# Designing a minibinder against a DUF982 protein

The target is a DUF982 domain-containing protein from Labrys, and the sequence used here may be one domain of it.

Target sequence: MMTHPFVGAVLFARGMGVASHVGNTEAALYYLENKWPDRKGTRHDRARRICKRTIAGEATIQEARDAFVQALAEAQFDLLDTTSSQNPRRRPRNH

The starting design, an 86-residue minibinder: ENVHRMKKGNYILEYNKDYQALSIYKNGKKKMELFIEPDEESLSKIKRLGKSASIKSIGDNLYIRFYDVKLTIPKKEILDFIRKAQ

Modelled complex:
């Protein structure tokens, strides 16, 4: 495998602009380095570092995905897959 | 030259092999950009539902909905298109 695929892709947009579907760590790193808004914060820096580490085998793919999502939130992208935030739930047992 | 295009109804699909991105144009305007691996497994795993968009792989088809984009396309057609660009 030539890439580090996310288990679940990230779907996002900035306002009414182009929607992006990013499904692997390499694409996330490309986006962070080449398509990011001018104002870059600490979560952007962290996501870049973690994506690079994941590609080098030094961090997990899930760590890269989580860092990328946090960077998108910091930069105020709309996360278009918010239904993926539907958490599994266990109902408390009363008996 | 490094870009391959196909027409699907009112849409133009464009593939850039340099960064493995599929772009969807409607009426000359870019609407979506999908960074996905060019294989059936990656396409078959696509399932995203959101506030204004969904991308689903169901049976032989990929269903793409984003604002005024309503595109249904066979996965084989996408794969053939992408592999031709390789």
């Amino acid at each position: 495998m030539m890439t580090h695929p996310f288990v679940g892709a990230v779907l996002f947009a900035r306002g009414m602009g182009v929607a992006s579907h990013v499904g692997n760590t390499e694409a996330a790193l490309y986006y962070l380095e080449n398509k990011w808004p001018d104002r870059k914060g600490t979560r952007h820096d962290r996501a870049r570092r973690i994506c690079k580490r994941t590609i080098a085998g030094e961090a997990t793919i899930q760590e890269a995905r989580d860092a990328f999502v946090q960077a998108l939130a910091e930069a105020q992208f709309d996360l278009l897959d918010t239904t993926s935030s539907q958490n599994p739930r266990r109902r408390p047992r009363n008996h | 030259e490094n870009v391959h295009r196909m027409k699907k109804g009112n849409y133009i699909l464009e593939y850039n092999k340099d960064y493995q991105a599929l772009s969807i144009y409607k009426n000359g305007k870019k609407k979506m950009e999908l960074f996905i691996e060019p294989d059936e497994e990656s396409l078959s795993k696509i399932k995203r539902l959101g506030k204004s968009a969904s991308i689903k792989s169901i049976g032989d088809n990929l269903y793409i909905r984003f604002y005024d984009v309503k595109l249904t396309i066979p996965k084989k057609e996408i794969l053939d298109f992408i592999r031709k660009a390789q």

The site centers on the target strand running from A19 to V22. Around it lie V10 and L11 on another strand, the helical residues A27, Y30 and Y31, and loops that include T3, G15 to V18, K35 and L80 to T82.

Every structure and binding effect described here is computed with a structure prediction model, not measured. Each round makes one mutation in the binder and compares the result with the current lead, which at first is the starting design.

## L34Y

What happens when L34, on the binder's fourth strand, becomes tyrosine? Predicted binding is reduced. The leucine rests against target H21, in a stretch that pairs backbone to backbone with the target. With tyrosine, the binder cannot be placed reliably, so the ring may be too bulky here. The starting design remains the current lead.

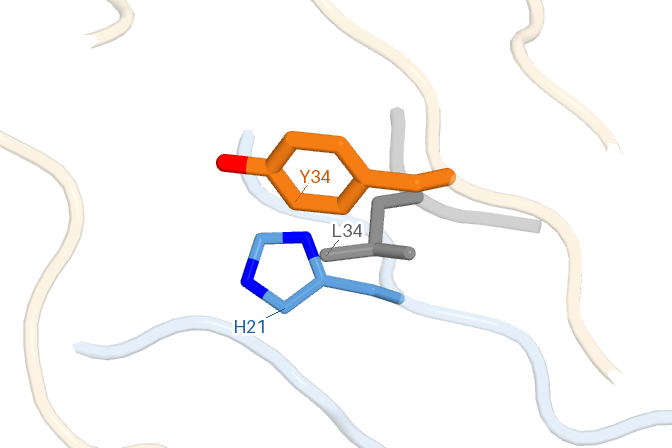
L34Y beside target H21, with the old side chain in gray, the new one in orange and target residues in blue. Dashes in these pictures mark polar contacts in a single prediction; the text goes by what most predictions agree on, which may be fewer bonds.

## E37L

How does the binder fare with leucine for the loop residue E37? The modelled interface deteriorates, and E37 stays. The glutamate lies against target T3 and hydrogen-bonds to it. Leucine's side chain cannot make that bond, which may be why the position of the mutant binder becomes uncertain.

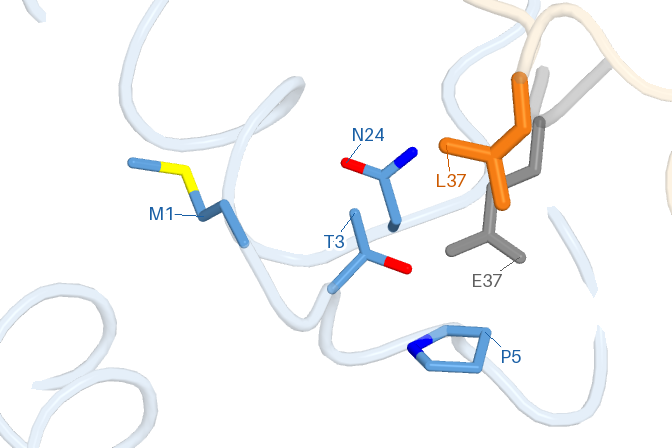
E37L with target M1, T3, P5 and N24.

## Y67R

What does arginine do in place of the binder's loop residue Y67? Predicted binding is improved. The tyrosine has no consistent partner on the target, whereas arginine lies along M16 and hydrogen-bonds to the backbone of G15, M16 and G17. Its long reach and hydrogen-bond donors seem well suited to the carbonyls of this target loop. Binder S52 also gains a bond to the backbone of target L80. Y67R joins the current lead.

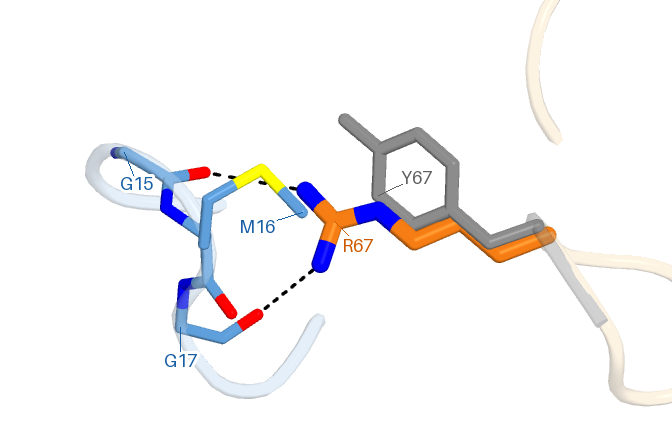
Y67R with target G15, M16 and G17.

## M32F

What follows from replacing M32, on the fourth strand, with phenylalanine? Predicted binding is essentially unchanged. Methionine touches target A19, and the ring extends this to L11 and H21. Binder E33 gains a hydrogen bond to target S20 and binder R48 meets L11, while binder S52 loses its bond to L80. The broader contact brings no net benefit, so M32 stays.

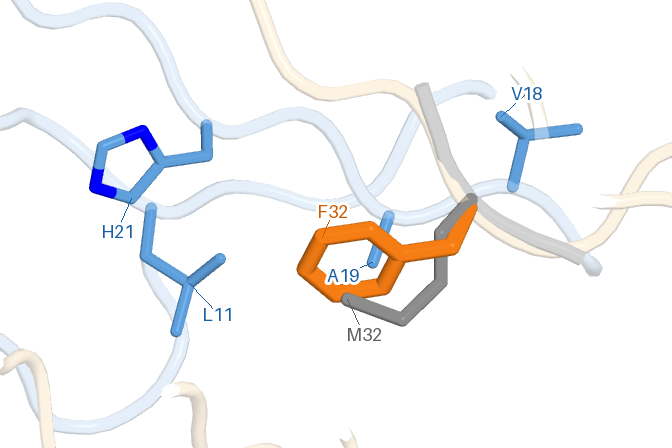
M32F with target L11, V18, A19 and H21.

## L34M

How does methionine compare with leucine at binder position 34? The modelled interface deteriorates. Methionine still touches target H21, and binder E33 and I55 even gain contacts with target S20 and L11, respectively. These changes do not explain the decline, though branched leucine may hold its place better than a flexible chain. L34 is retained.

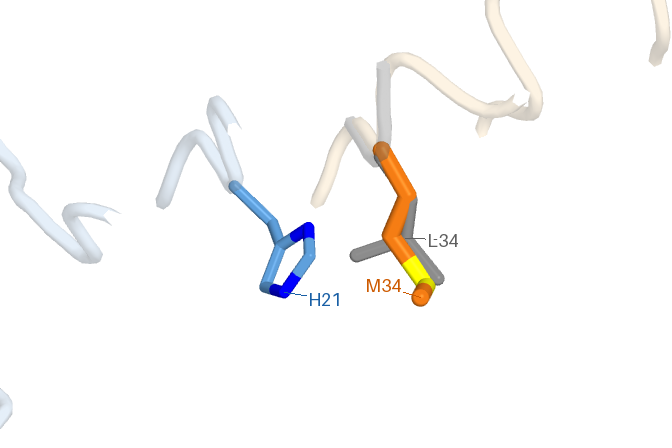
L34M beside target H21.

## M32Q

What if binder M32 becomes glutamine? Predicted binding is sharply reduced, and the mutation is dropped. Methionine's contact with target A19 gives way to a complex with no dependable arrangement. Since phenylalanine is tolerated and glutamine is close to methionine in size, the likely problem is a polar amide on a nonpolar patch.

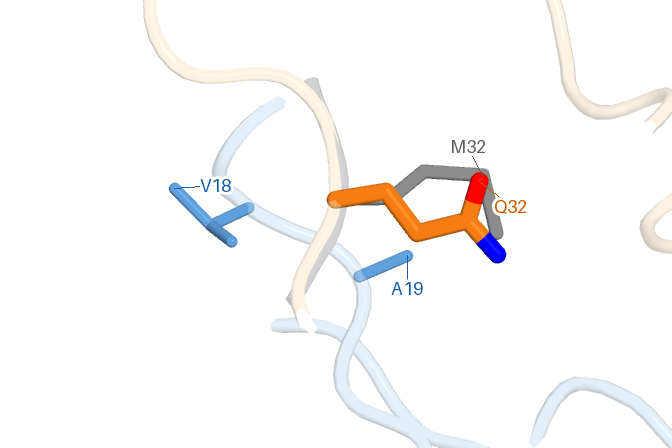
M32Q with target V18 and A19.

## Y19N

What is the effect of asparagine at the binder's loop position Y19? The modelled interface holds about level. Tyrosine leans on target Y30, which the shorter asparagine only grazes, so this aromatic contact appears to contribute little. The current lead keeps Y19.

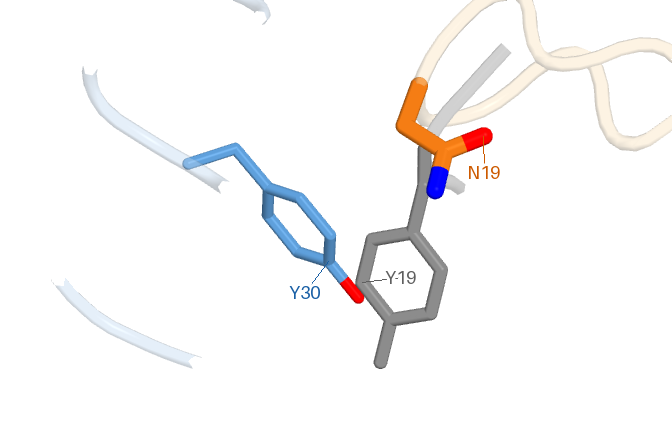
Y19N beside target Y30.

## L34E

How does glutamate fare in place of binder L34? The modelled interface deteriorates severely. Where leucine sits against target H21, glutamate leaves the binding mode unresolved. Although it could in principle pair with a histidine, the result suggests that this spot needs nonpolar contact. L34 stays.

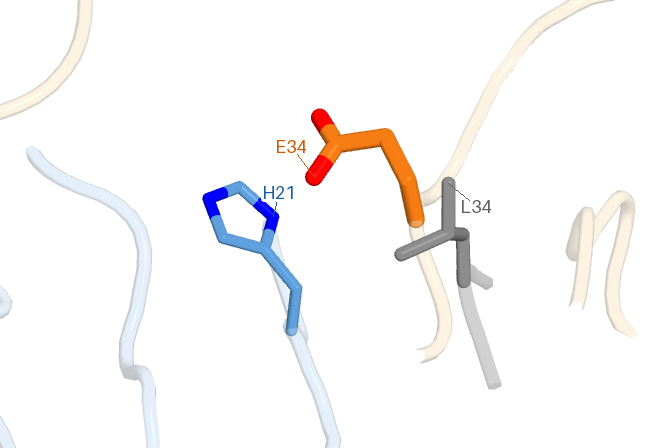
L34E beside target H21.

## S52E

What comes of changing the binder's loop residue S52 to glutamate? Predicted binding is about the same. Serine's hydrogen bond to the backbone of target L80 is exchanged for simple contact with that residue. As with M32F, the bond seems dispensable. The mutation is not carried forward.

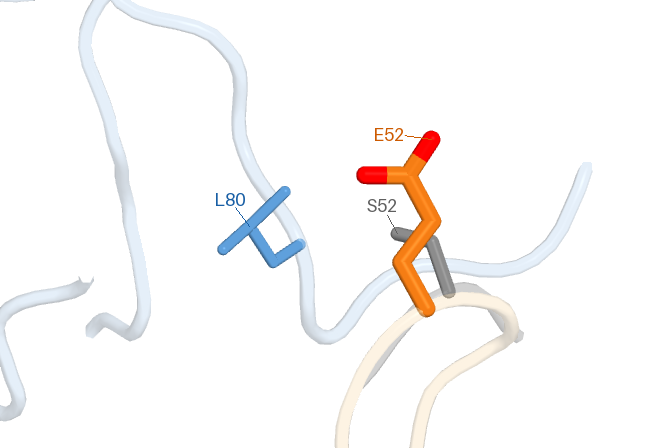
S52E beside target L80.

## F66Y

What happens when F66, on the binder's seventh strand, becomes tyrosine? The modelled interface improves greatly. The ring keeps its contacts with target A19 and L80, and the added hydroxyl hydrogen-bonds to the backbone of G17. The likely advantage is a polar anchor gained without giving up nonpolar packing.

Elsewhere, binder R67 releases its own bond to G17, binder S52 trades its bond to L80 for plain contact, and binder R48 gains contact with target G8 and L11. The current lead now carries Y67R/F66Y.

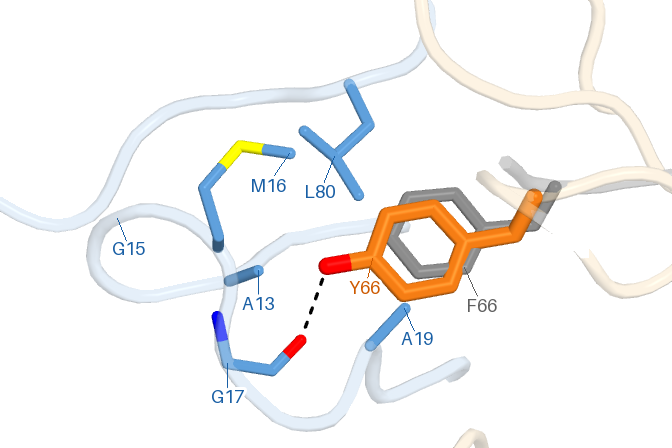
F66Y with target A13, G15, M16, G17, A19 and L80.

## E33Y

What does tyrosine do in place of E33, on the binder's fourth strand? Predicted binding is greatly reduced, so E33 stays. This residue pairs through its backbone with target A19 and H21, while its side chain forms a salt bridge with target K35. The mutant has no convincing placement. Tyrosine removes the charge and adds bulk, and either could be responsible.

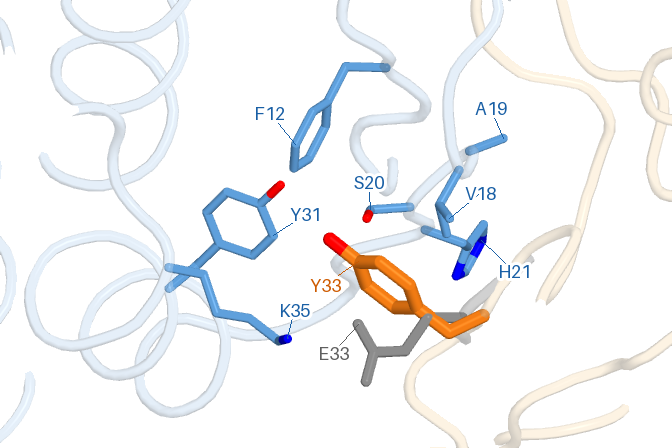
E33Y, with the variant laid onto the earlier design's pose, among target F12, V18, A19, S20, H21, Y31 and K35.

## A53N

How does the complex respond to asparagine at the binder's loop position A53? The modelled interface deteriorates markedly. Alanine nestles against target L80, but with asparagine the binder shifts and residue 53 makes a backbone hydrogen bond to target D81. Binder S52 also bonds to D81, and binder R67 to target G15 and G17.

Meanwhile, binder E37 loses its bond to target T3, and binder R48 pulls away from target G8 and A9. The larger, polar residue probably does not fit the original arrangement, and the new bonds fail to compensate. A53 is kept.

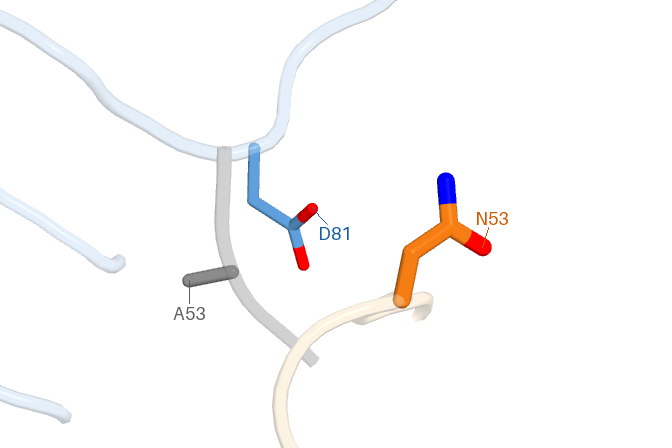
A53N near target D81, with the old binder laid onto the new pose.

## K30W

What if K30, on the binder's fourth strand, becomes tryptophan? Predicted binding is strongly reduced. Both residues touch target V18, and tryptophan even removes a positive charge from beside target K35, so the contacts leave the loss unexplained. The current lead retains K30.

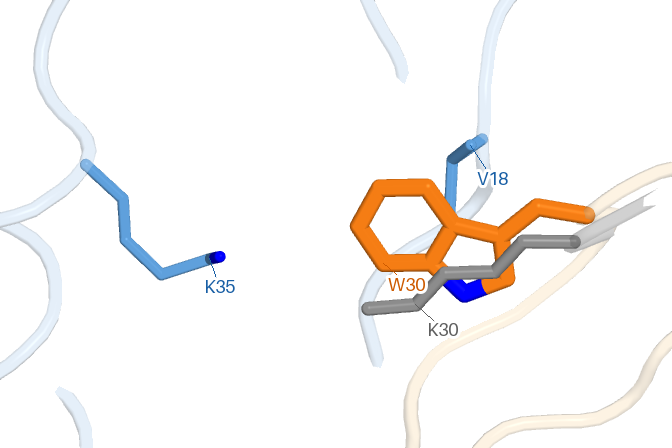
K30W with target V18 and K35.

## L34Q

How does glutamine perform at binder position 34? Again the modelled interface deteriorates severely, and L34 stays. Leucine's contact with target H21 is replaced by an uncertain docking. Because glutamine is neutral, charge alone is unlikely to explain the glutamate result. Tyrosine and methionine also lose ground, which points to a need for both leucine's nonpolar character and its shape.

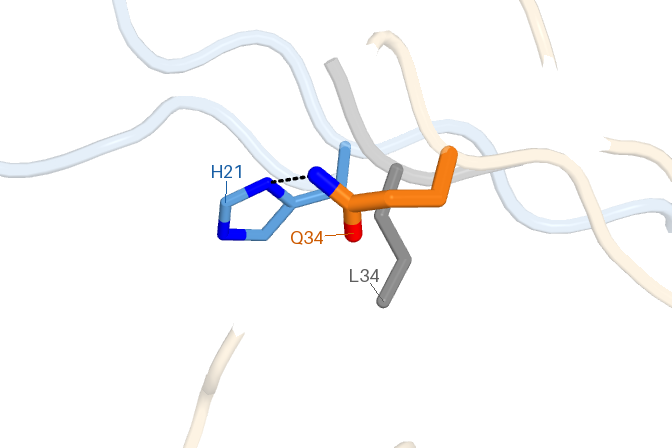
L34Q beside target H21.

## G50D

What follows when the binder's loop residue G50 becomes aspartate? Predicted binding is reduced by a wide margin. Either residue only brushes target L80, D81 and T82, but the neighbors rearrange: binder R48 loses packing against target G8, A9 and L11, while binder L49 meets L11 and D81. The loop may depend on glycine's backbone freedom, and an acid near D81 could add repulsion. G50 remains.

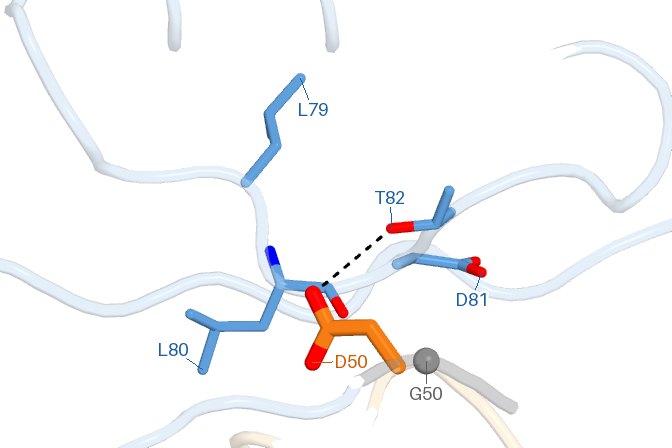
G50D with target L79, L80, D81 and T82.

## F35I

What is the result of isoleucine in place of F35, on the binder's fourth strand? The modelled interface deteriorates substantially. Phenylalanine spreads across target V22, A27, Y30, Y31 and K35. Isoleucine preserves the backbone pairing with H21 but reaches only A27 and Y31. Being hydrophobic is apparently not enough for a surface this broad, and F35 is kept.

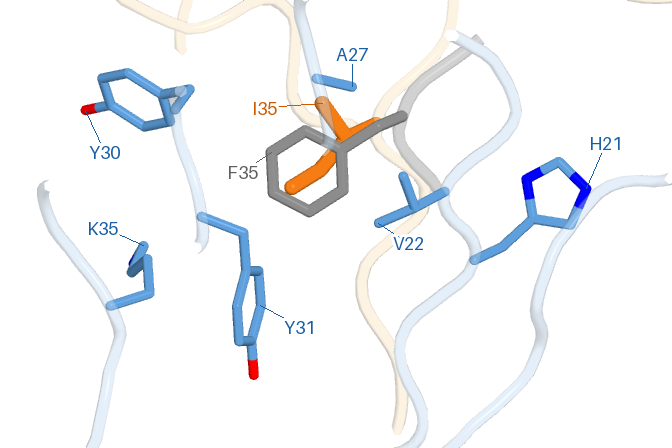
F35I with target H21, V22, A27, Y30, Y31 and K35.

## G50I

How does isoleucine fare at binder position 50? Predicted binding is heavily reduced, so G50 stays. Glycine skims target L80 to T82, whereas the isoleucine variant has no trustworthy position on the target. With both an acidic and a nonpolar replacement costly, the likelier common cause is limited room or a backbone shape that favors glycine.

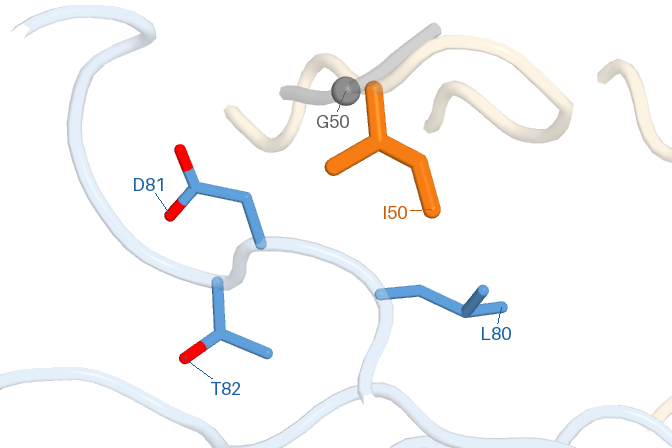
G50I with target L80, D81 and T82.

## R48N

What happens when R48, on the binder's fifth strand, becomes asparagine? Predicted binding is improved. Arginine touches target G8, A9, L11 and D81 and forms a salt bridge with D81, but it also sits near the positive target R65. Asparagine gives up the salt bridge, keeps the L11 contact and the hydrogen bond to the A9 backbone, and adds a bond to target H21.

Binder I46 now reaches H21 too, and binder L49 pairs with the backbone of target T82. A shorter, neutral residue plausibly relieves repulsion and lets this region settle. R48N enters the current lead.

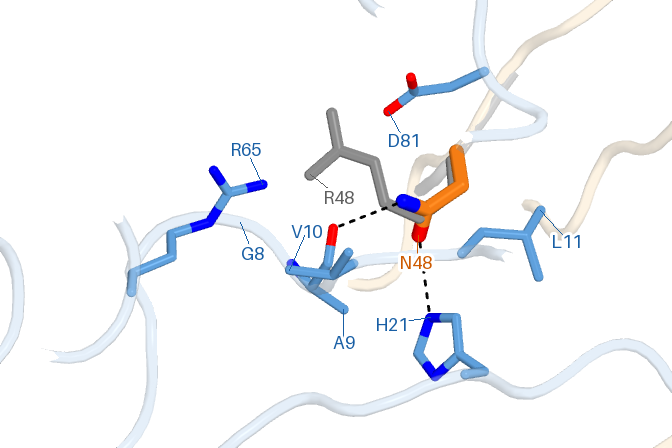
R48N with target G8, A9, V10, L11, H21, R65 and D81.

## N48T

What does threonine make of the same binder position? Predicted binding is virtually unchanged. Threonine lacks asparagine's bond to the backbone of target A9, but it keeps a bond to H21 and lies against A9, L11 and H21. Binder A53 gains contact with L11, while binder I46 leaves H21. Either small, neutral, polar residue seems to serve, and the current lead keeps N48.

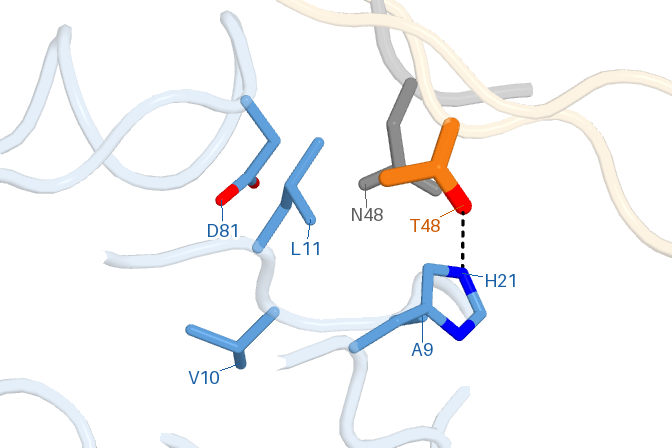
N48T with target A9, V10, L11, H21 and D81.

## The final design

The best design carries R48N/F66Y/Y67R. Its interface is predicted with confidence and is greatly improved over the modelled starting one.

Final sequence: ENVHRMKKGNYILEYNKDYQALSIYKNGKKKMELFIEPDEESLSKIKNLGKSASIKSIGDNLYIRYRDVKLTIPKKEILDFIRKAQ

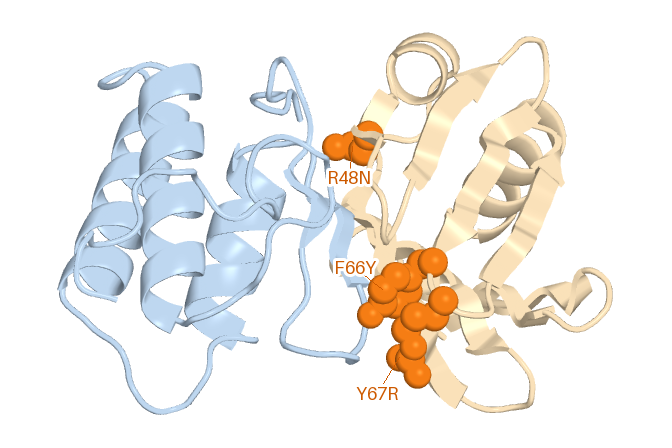
The whole final complex, with the target in pale blue, the binder in pale orange and side chains that differ from the start as orange spheres.

## What this target wants from a binder

The predictions favor a binder strand that pairs with the target backbone at A19 and H21. Along that strand, they favor a nonpolar residue at 32 over target A19, glutamate at 33 facing target K35, leucine at 34 against target H21, and phenylalanine at 35 across the surface around target Y30 and Y31. At the flanks, binder K30 is preferred to tryptophan, and binder E37, which bonds to target T3, is preferred to leucine.

The modelled gains come from polar groups placed around this core. Binder Y66 and R67 engage the backbone of the target loop at M16 and G17, and a small, neutral residue at binder position 48 bonds to target H21. Near target L80 to T82, the predictions favor keeping binder G50 and A53 small, while binder positions 19 and 52 tolerate the replacements tried.

The changes to avoid are polar side chains at binder positions 32 and 34, bulky aromatics at 30, 33 and 34, a smaller residue at 35, and larger ones at 50 and 53. Extra contacts alone do not reliably improve predicted binding.